The starting design is a nanobody of 119 residues, modelled against a largely helical face of an anti-sigma factor antagonist from Bacillota. It sits there mainly through aliphatic side chains in its loops. The structures are predictions, and every effect on binding is a judgement drawn from how a model rates the interface, with nothing measured.

Target sequence: MSLEVSKKYQEEQNVWIIKPVGEVDIYTSEEFKTLLVQSIEEKKSDLIVDGENLDYIDSTGLGVLISALKKAKEYEKSISIINIKPSIKKLFELTSLNKVFTIKE

Starting nanobody: QVQLVESGGGLVQPGGSLRLSCAASGRTSSIYVMNWVRQPPGKGLEWVSGIINIIDLKTYADSVEGRFTIIRDNDKKMVYLQMTSLKTEDTAVYYCARTEISLIIPYYEGQGTQVTVSS

Residues are numbered sequentially along each chain, without an antibody numbering scheme. Binder Ile31, Ile54 and Ile101 gather around target Ile66, while binder Thr99, Ile101 and Ile105 meet target Thr95. The binder's Ile52, Ile55 and Leu57 together cover target Leu69, Lys70, Lys73 and Val100, and its Trp47 rests on target Lys99. Hydrogen bonds join binder Asn35 to target Ser96, and the backbone of binder Ser102 to target Ser59. This design is the initial baseline, and each candidate is made from, and compared with, the best design so far.

The first candidate carries leucine in place of Ile54, which lies against target Ile66, and glycine in place of Ser102, the partner of target Ser59. Predicted affinity falls. Both new residues keep those contacts, but binder Ile31 leaves target Ile66 and binder Ile105 leaves target Thr95. The surrounding packing seems to loosen, though neither substitution can be singled out.

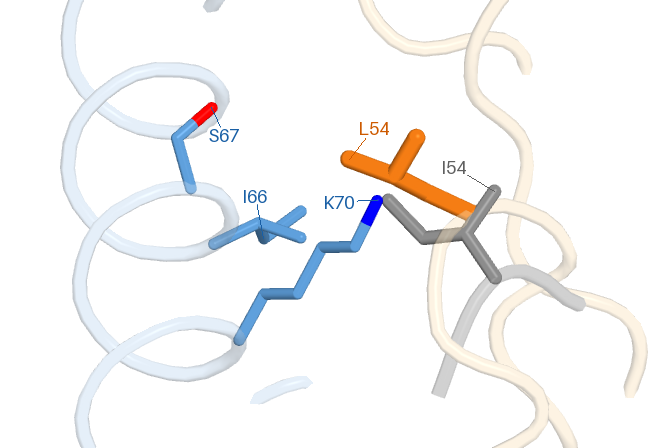
Leucine in place of Ile54 near target Ile66, Ser67 and Lys70, with the old side chain gray, the new one orange and target residues blue. The close-ups each come from a single predicted structure, whose polar contacts are dashed; only those that persist from model to model count as bonds in the text.

Glycine in place of Ser102 is next tried alone, removing the side chain from the residue that bonds to target Ser59. The result is a predicted loss, and the nanobody cannot be placed reliably. Glycine allows a backbone more freedom, which may leave this loop less well organized.

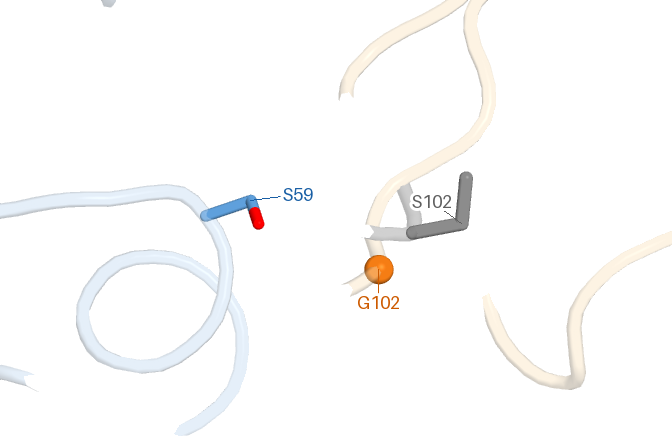
Glycine in place of Ser102, beside target Ser59.

Another candidate combines tyrosine in place of Leu57, which rests on target Lys73, with serine in place of binder Thr59, which grazes target Lys99. Computed binding goes down sharply. No dependable arrangement of the complex emerges, so contacts cannot show whether the bulkier ring, the missing methyl group or both are responsible.

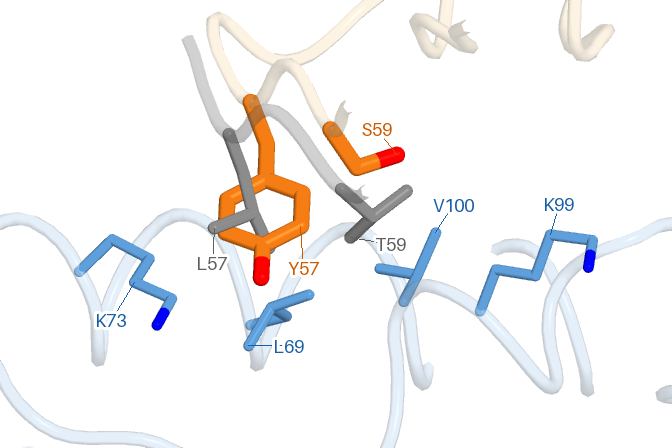
Tyrosine in place of Leu57 and serine in place of Thr59, with target Leu69, Lys73, Lys99 and Val100.

Aspartate in place of Ser30 puts a charge at a position with no lasting target contact. It is predicted to be deleterious, and the starting design remains the baseline. Asp30 also finds no partner, while binder Ile101 gains contact with target Leu97 and binder Asn35 loses its hydrogen bond to target Ser96. The cost is therefore probably indirect.

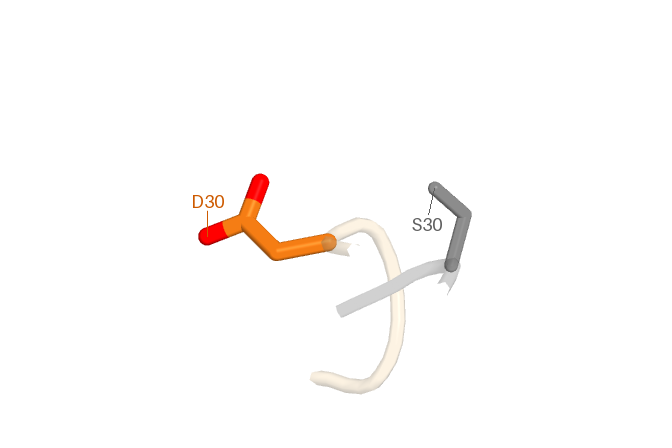
Aspartate in place of Ser30, with no target residue near enough to draw.

Aspartate in place of Met34 and threonine in place of Ile104 together alter hydrophobic residues that do not steadily touch the target. Predicted binding is improved, and both pass into the baseline. Neither new residue engages the target, so the contacts do not explain the gain, and it cannot be assigned to either substitution.

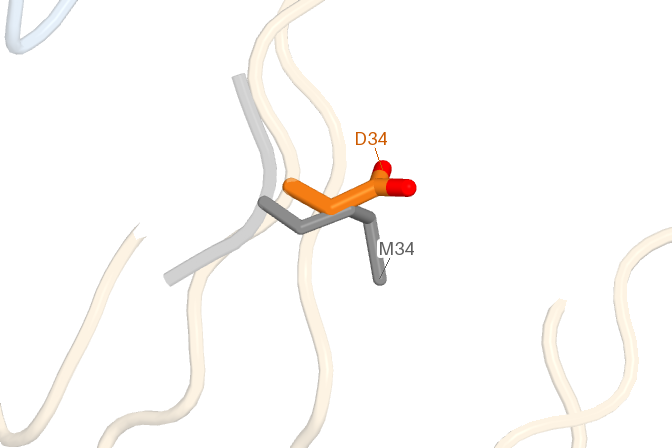
Aspartate in place of Met34, with no target residue within drawing range.

In this baseline, binder Leu57 lies against target Lys73 and Val100. With asparagine in place of Leu57, predicted affinity falls. The amide forms a hydrogen bond to Lys73 but gives up the packing against both residues. Lysine has a long hydrocarbon stem, and covering it along with the valine is probably worth more than a polar bond that competes with water.

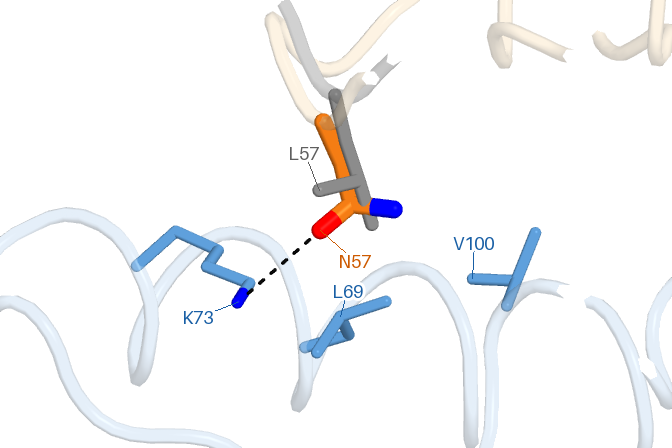
Asparagine in place of Leu57, near target Leu69, Lys73 and Val100.

Leucine in place of Ile105 moves the branch point of a side chain that now contacts target Thr95. Computed binding goes up, and the substitution is carried forward. Leu105 keeps Thr95 and also reaches target Ser59. Since the two isomers have the same size and similar hydrophobicity, a better match of shape is the likely reason.

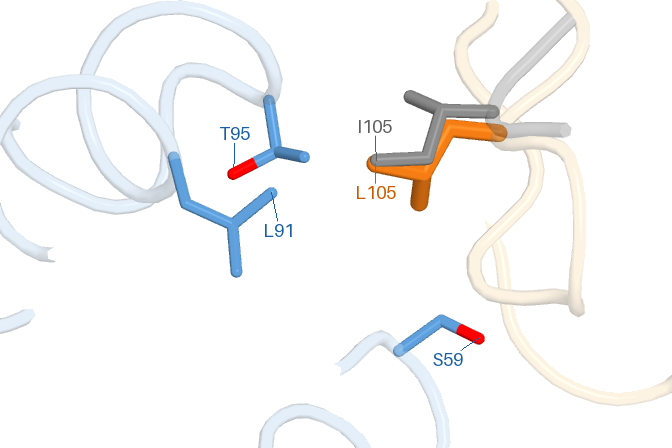
Leucine in place of Ile105, with target Ser59, Leu91 and Thr95.

The next candidate has isoleucine in place of Val33, which brushes target Thr95, Ser96 and Leu97, and aspartate in place of Ile54, which covers target Ile66. Predicted binding is reduced. Ile33 settles against Leu97, while Asp54 contacts target Lys70 instead of Ile66. Uncovering the hydrophobic Ile66 is a plausible cost, although either substitution may contribute.

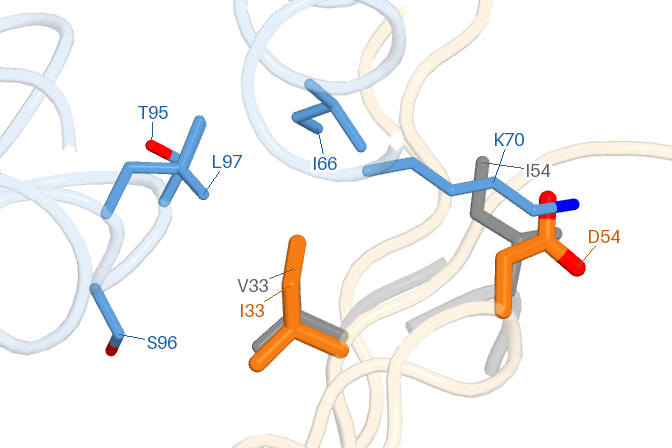
Isoleucine in place of Val33 and aspartate in place of Ile54, with target Ile66, Lys70, Thr95, Ser96 and Leu97.

Asparagine in place of Ser102 brings a larger polar side chain to the residue whose backbone bonds to target Ser59. This gives a predicted loss. The bond survives, but binder Ile55 loses the contact with target Ile66 that it makes in the current baseline. Serine may suit the loop's geometry better than either glycine or asparagine.

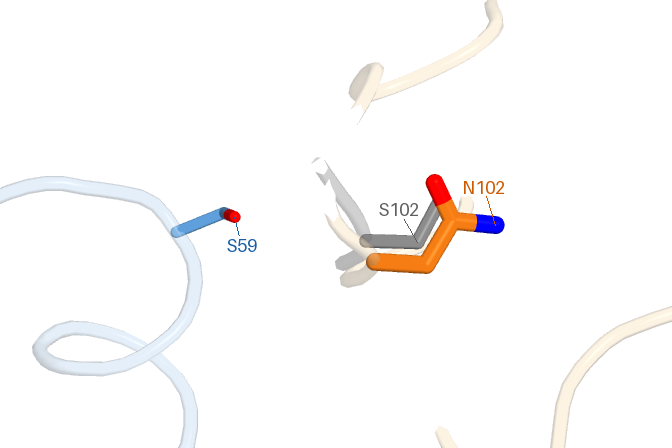
Asparagine in place of Ser102, beside target Ser59.

Glutamate in place of Ile54 is then paired with asparagine in place of Ser102, changing residues that meet target Ile66 and Ser59, respectively. Computed binding goes down. Glu54 trades Ile66 for a salt bridge with target Lys70, Asn102 keeps the backbone bond, and binder Ile101 loses a contact with target Leu62. The salt bridge does not rescue the pair, but because Asn102 is unfavorable alone, the effect of glutamate remains uncertain.

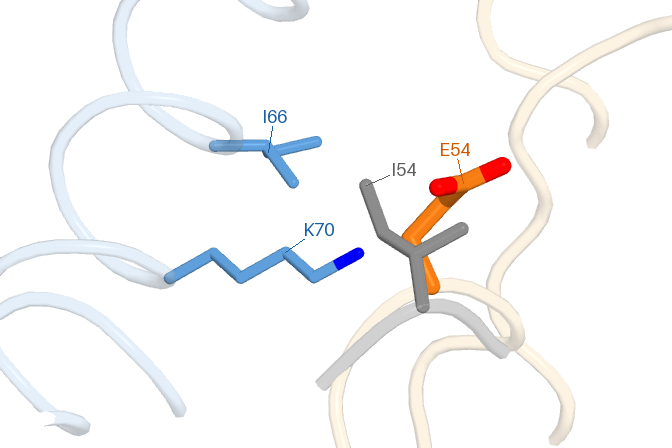
Glutamate in place of Ile54, near target Ile66 and Lys70.

Glutamine in place of Ile54, with no accompanying substitution, makes this partner of target Ile66 polar but uncharged. Predicted affinity falls. Gln54 leaves Ile66 and only skims target Lys70, and a new contact between binder Leu105 and target Leu91 does not compensate. This points more directly to the value of hydrophobic packing at position 54.

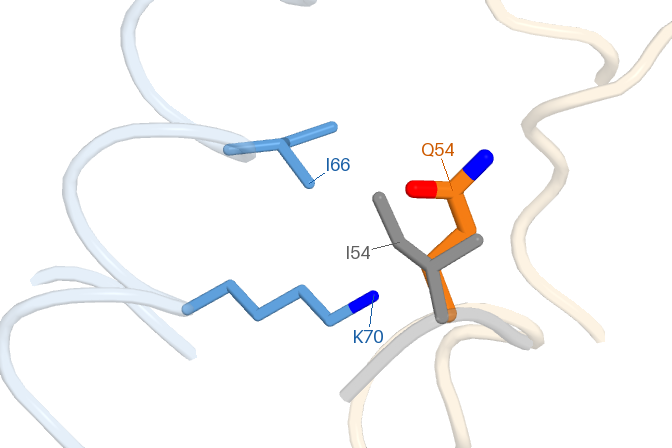
Glutamine in place of Ile54, near target Ile66 and Lys70.

Leucine in place of Ile52, which sits against target Val100, comes together with glycine in place of Ser102, the partner of target Ser59. The predicted loss is large. Leu52 shifts to target Ile66, and Gly102 keeps the backbone bond. Binder Ile55 loses Ile66, while binder Ile101 exchanges target Leu62 for Leu97. The altered branching may disturb the hydrophobic cluster, adding to the cost of glycine.

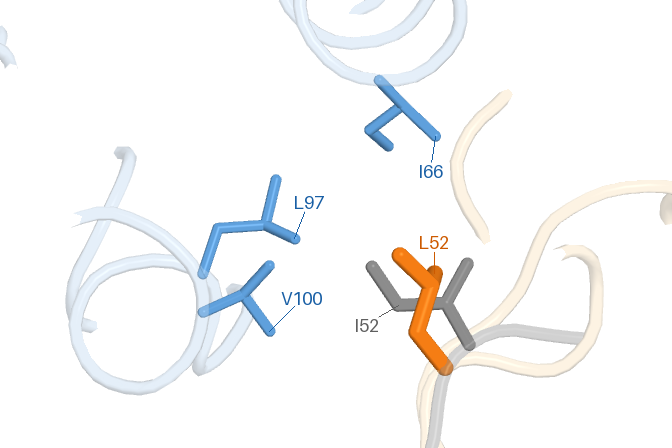
Leucine in place of Ile52, with target Ile66, Leu97 and Val100.

A further candidate has glutamate in place of Ile55, which spans target Ile66, Leu69 and Lys70, and tryptophan in place of Leu105, which meets target Ser59 and Thr95. Predicted binding is greatly reduced, and the model finds no trustworthy placement. A charge on a hydrophobic patch and a large ring in a space that suits leucine are both plausible causes, but they cannot be separated.

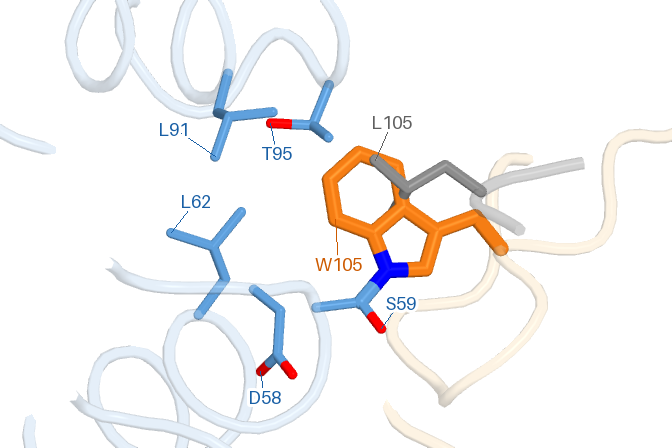
Tryptophan in place of Leu105, with target Asp58, Ser59, Leu62, Leu91 and Thr95.

Threonine in place of Ile31 and serine in place of Ile54 put small hydroxyl-bearing side chains at positions that both touch target Ile66. Predicted affinity falls steeply. Thr31 still reaches Ile66, but Ser54 makes only glancing contact with it and with target Lys70. Binder Ile101 also loses target Leu62, and binder Leu105 loses target Ser59. Thinning the nonpolar cover here seems to loosen other parts of the interface.

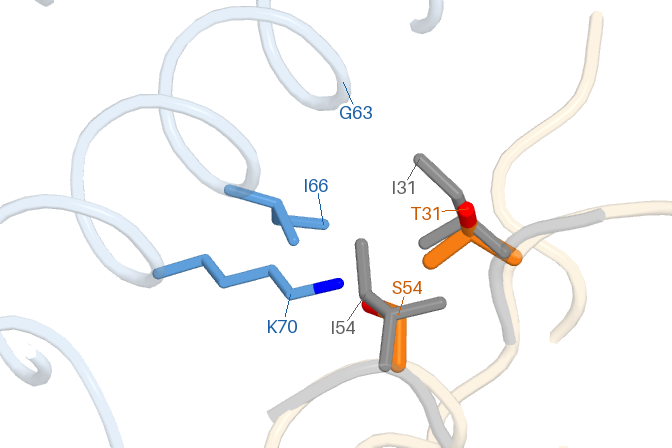
Serine in place of Ile54 and threonine in place of Ile31, with target Gly63, Ile66 and Lys70.

Glycine in place of Ser102 is now tried alone on the current baseline, where the serine still bonds to target Ser59. It is predicted to be deleterious. The backbone bond persists and binder Leu105 even gains target Leu62, so the contacts do not account for the result. Greater loop flexibility remains a possible explanation.

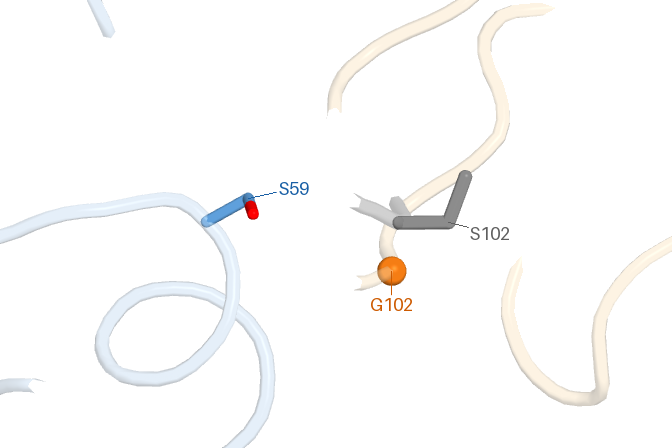
Glycine in place of Ser102, shown with target Ser59.

Histidine in place of Val33 introduces a polar ring where valine only brushes target Thr95, Ser96 and Leu97. Predicted affinity rises, and this candidate becomes the baseline. His33 forms a hydrogen bond to the backbone of Thr95 and lies against Ser96. It probably helps by adding a directed interaction where a target helix gives way to a loop, with little existing packing to sacrifice.

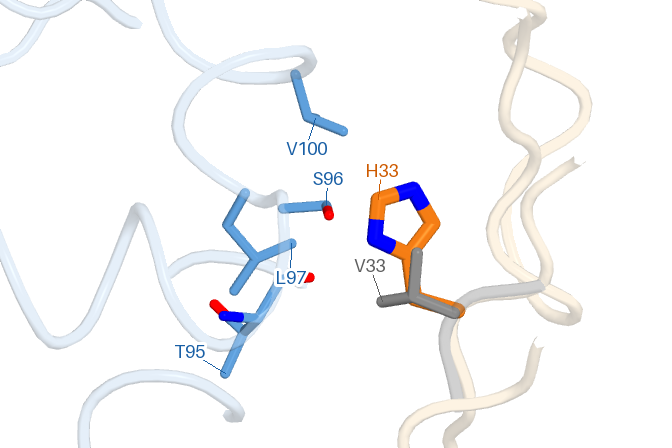
Histidine in place of Val33, with target Thr95, Ser96, Leu97 and Val100.

Isoleucine in place of His33 returns an aliphatic side chain to the position now engaging target Thr95 and Ser96. Computed binding goes down, so histidine stays. Ile33 rests on target Leu97, but its side chain cannot form the hydrogen bond. Taken with valine, it suggests that this site favors a polar partner over added hydrocarbon.

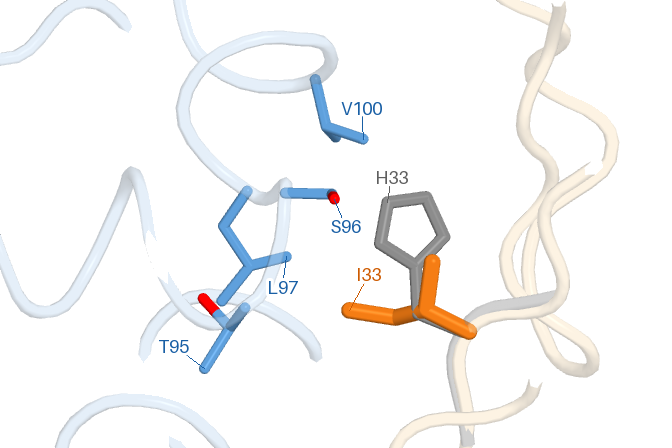
Isoleucine in place of His33, with target Thr95, Ser96, Leu97 and Val100.

Glutamine in place of Ile54, the neighbor of target Ile66, is repeated with His33 present in the binder. Predicted binding is reduced. Gln54 again gives up Ile66 and scarcely reaches target Lys70, which suggests that the histidine's hydrogen bond does not make this packing dispensable.

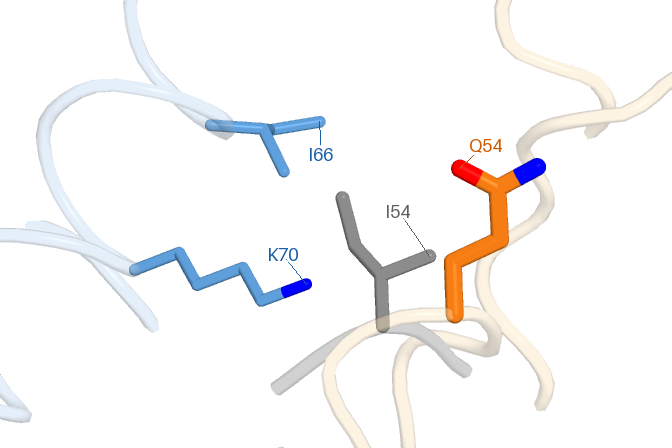
Glutamine in place of Ile54, shown with target Ile66 and Lys70.

The best design overall thus carries histidine in place of Val33, aspartate in place of Met34, threonine in place of Ile104 and leucine in place of Ile105. Its predicted binding is greatly improved over the start, and its interface is modelled with confidence.

Final nanobody: QVQLVESGGGLVQPGGSLRLSCAASGRTSSIYHDNWVRQPPGKGLEWVSGIINIIDLKTYADSVEGRFTIIRDNDKKMVYLQMTSLKTEDTAVYYCARTEISLTLPYYEGQGTQVTVSS

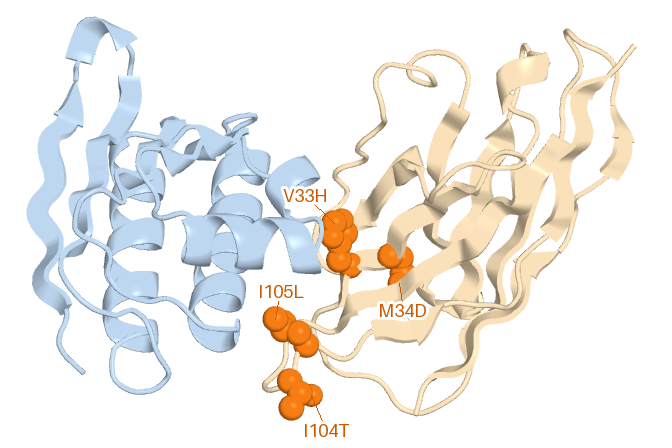
The whole final complex, with the target pale blue, the binder pale orange and the side chains that differ from the start as orange spheres.

The predictions favor a binder that covers target Ile66 and its neighbors with closely fitted aliphatic side chains. Isoleucines at binder positions 31, 52, 54, 55 and 101 supply that cover, and Leu57 extends it to target Lys73. The evidence is clearest for positions 54 and 57, which are each changed alone. Around target Thr95, the preferred binder residues are leucine at 105, apparently for its shape, and histidine at 33, which can bond to the target backbone. Serine is favored at binder position 102, even though its bond to target Ser59 uses the main chain. Binder Trp47 and Thr99 complete the interface but are untested, while Asp34 and Thr104 are supported only as a pair.

The predictions argue against glycine or asparagine at binder position 102, and against trading hydrophobic packing for polar contacts with target Lys70 or Lys73. They also advise caution in exchanging isoleucine for leucine around target Ile66. A polar side chain is favored at this interface where it adds a hydrogen bond and leaves the nonpolar cover intact.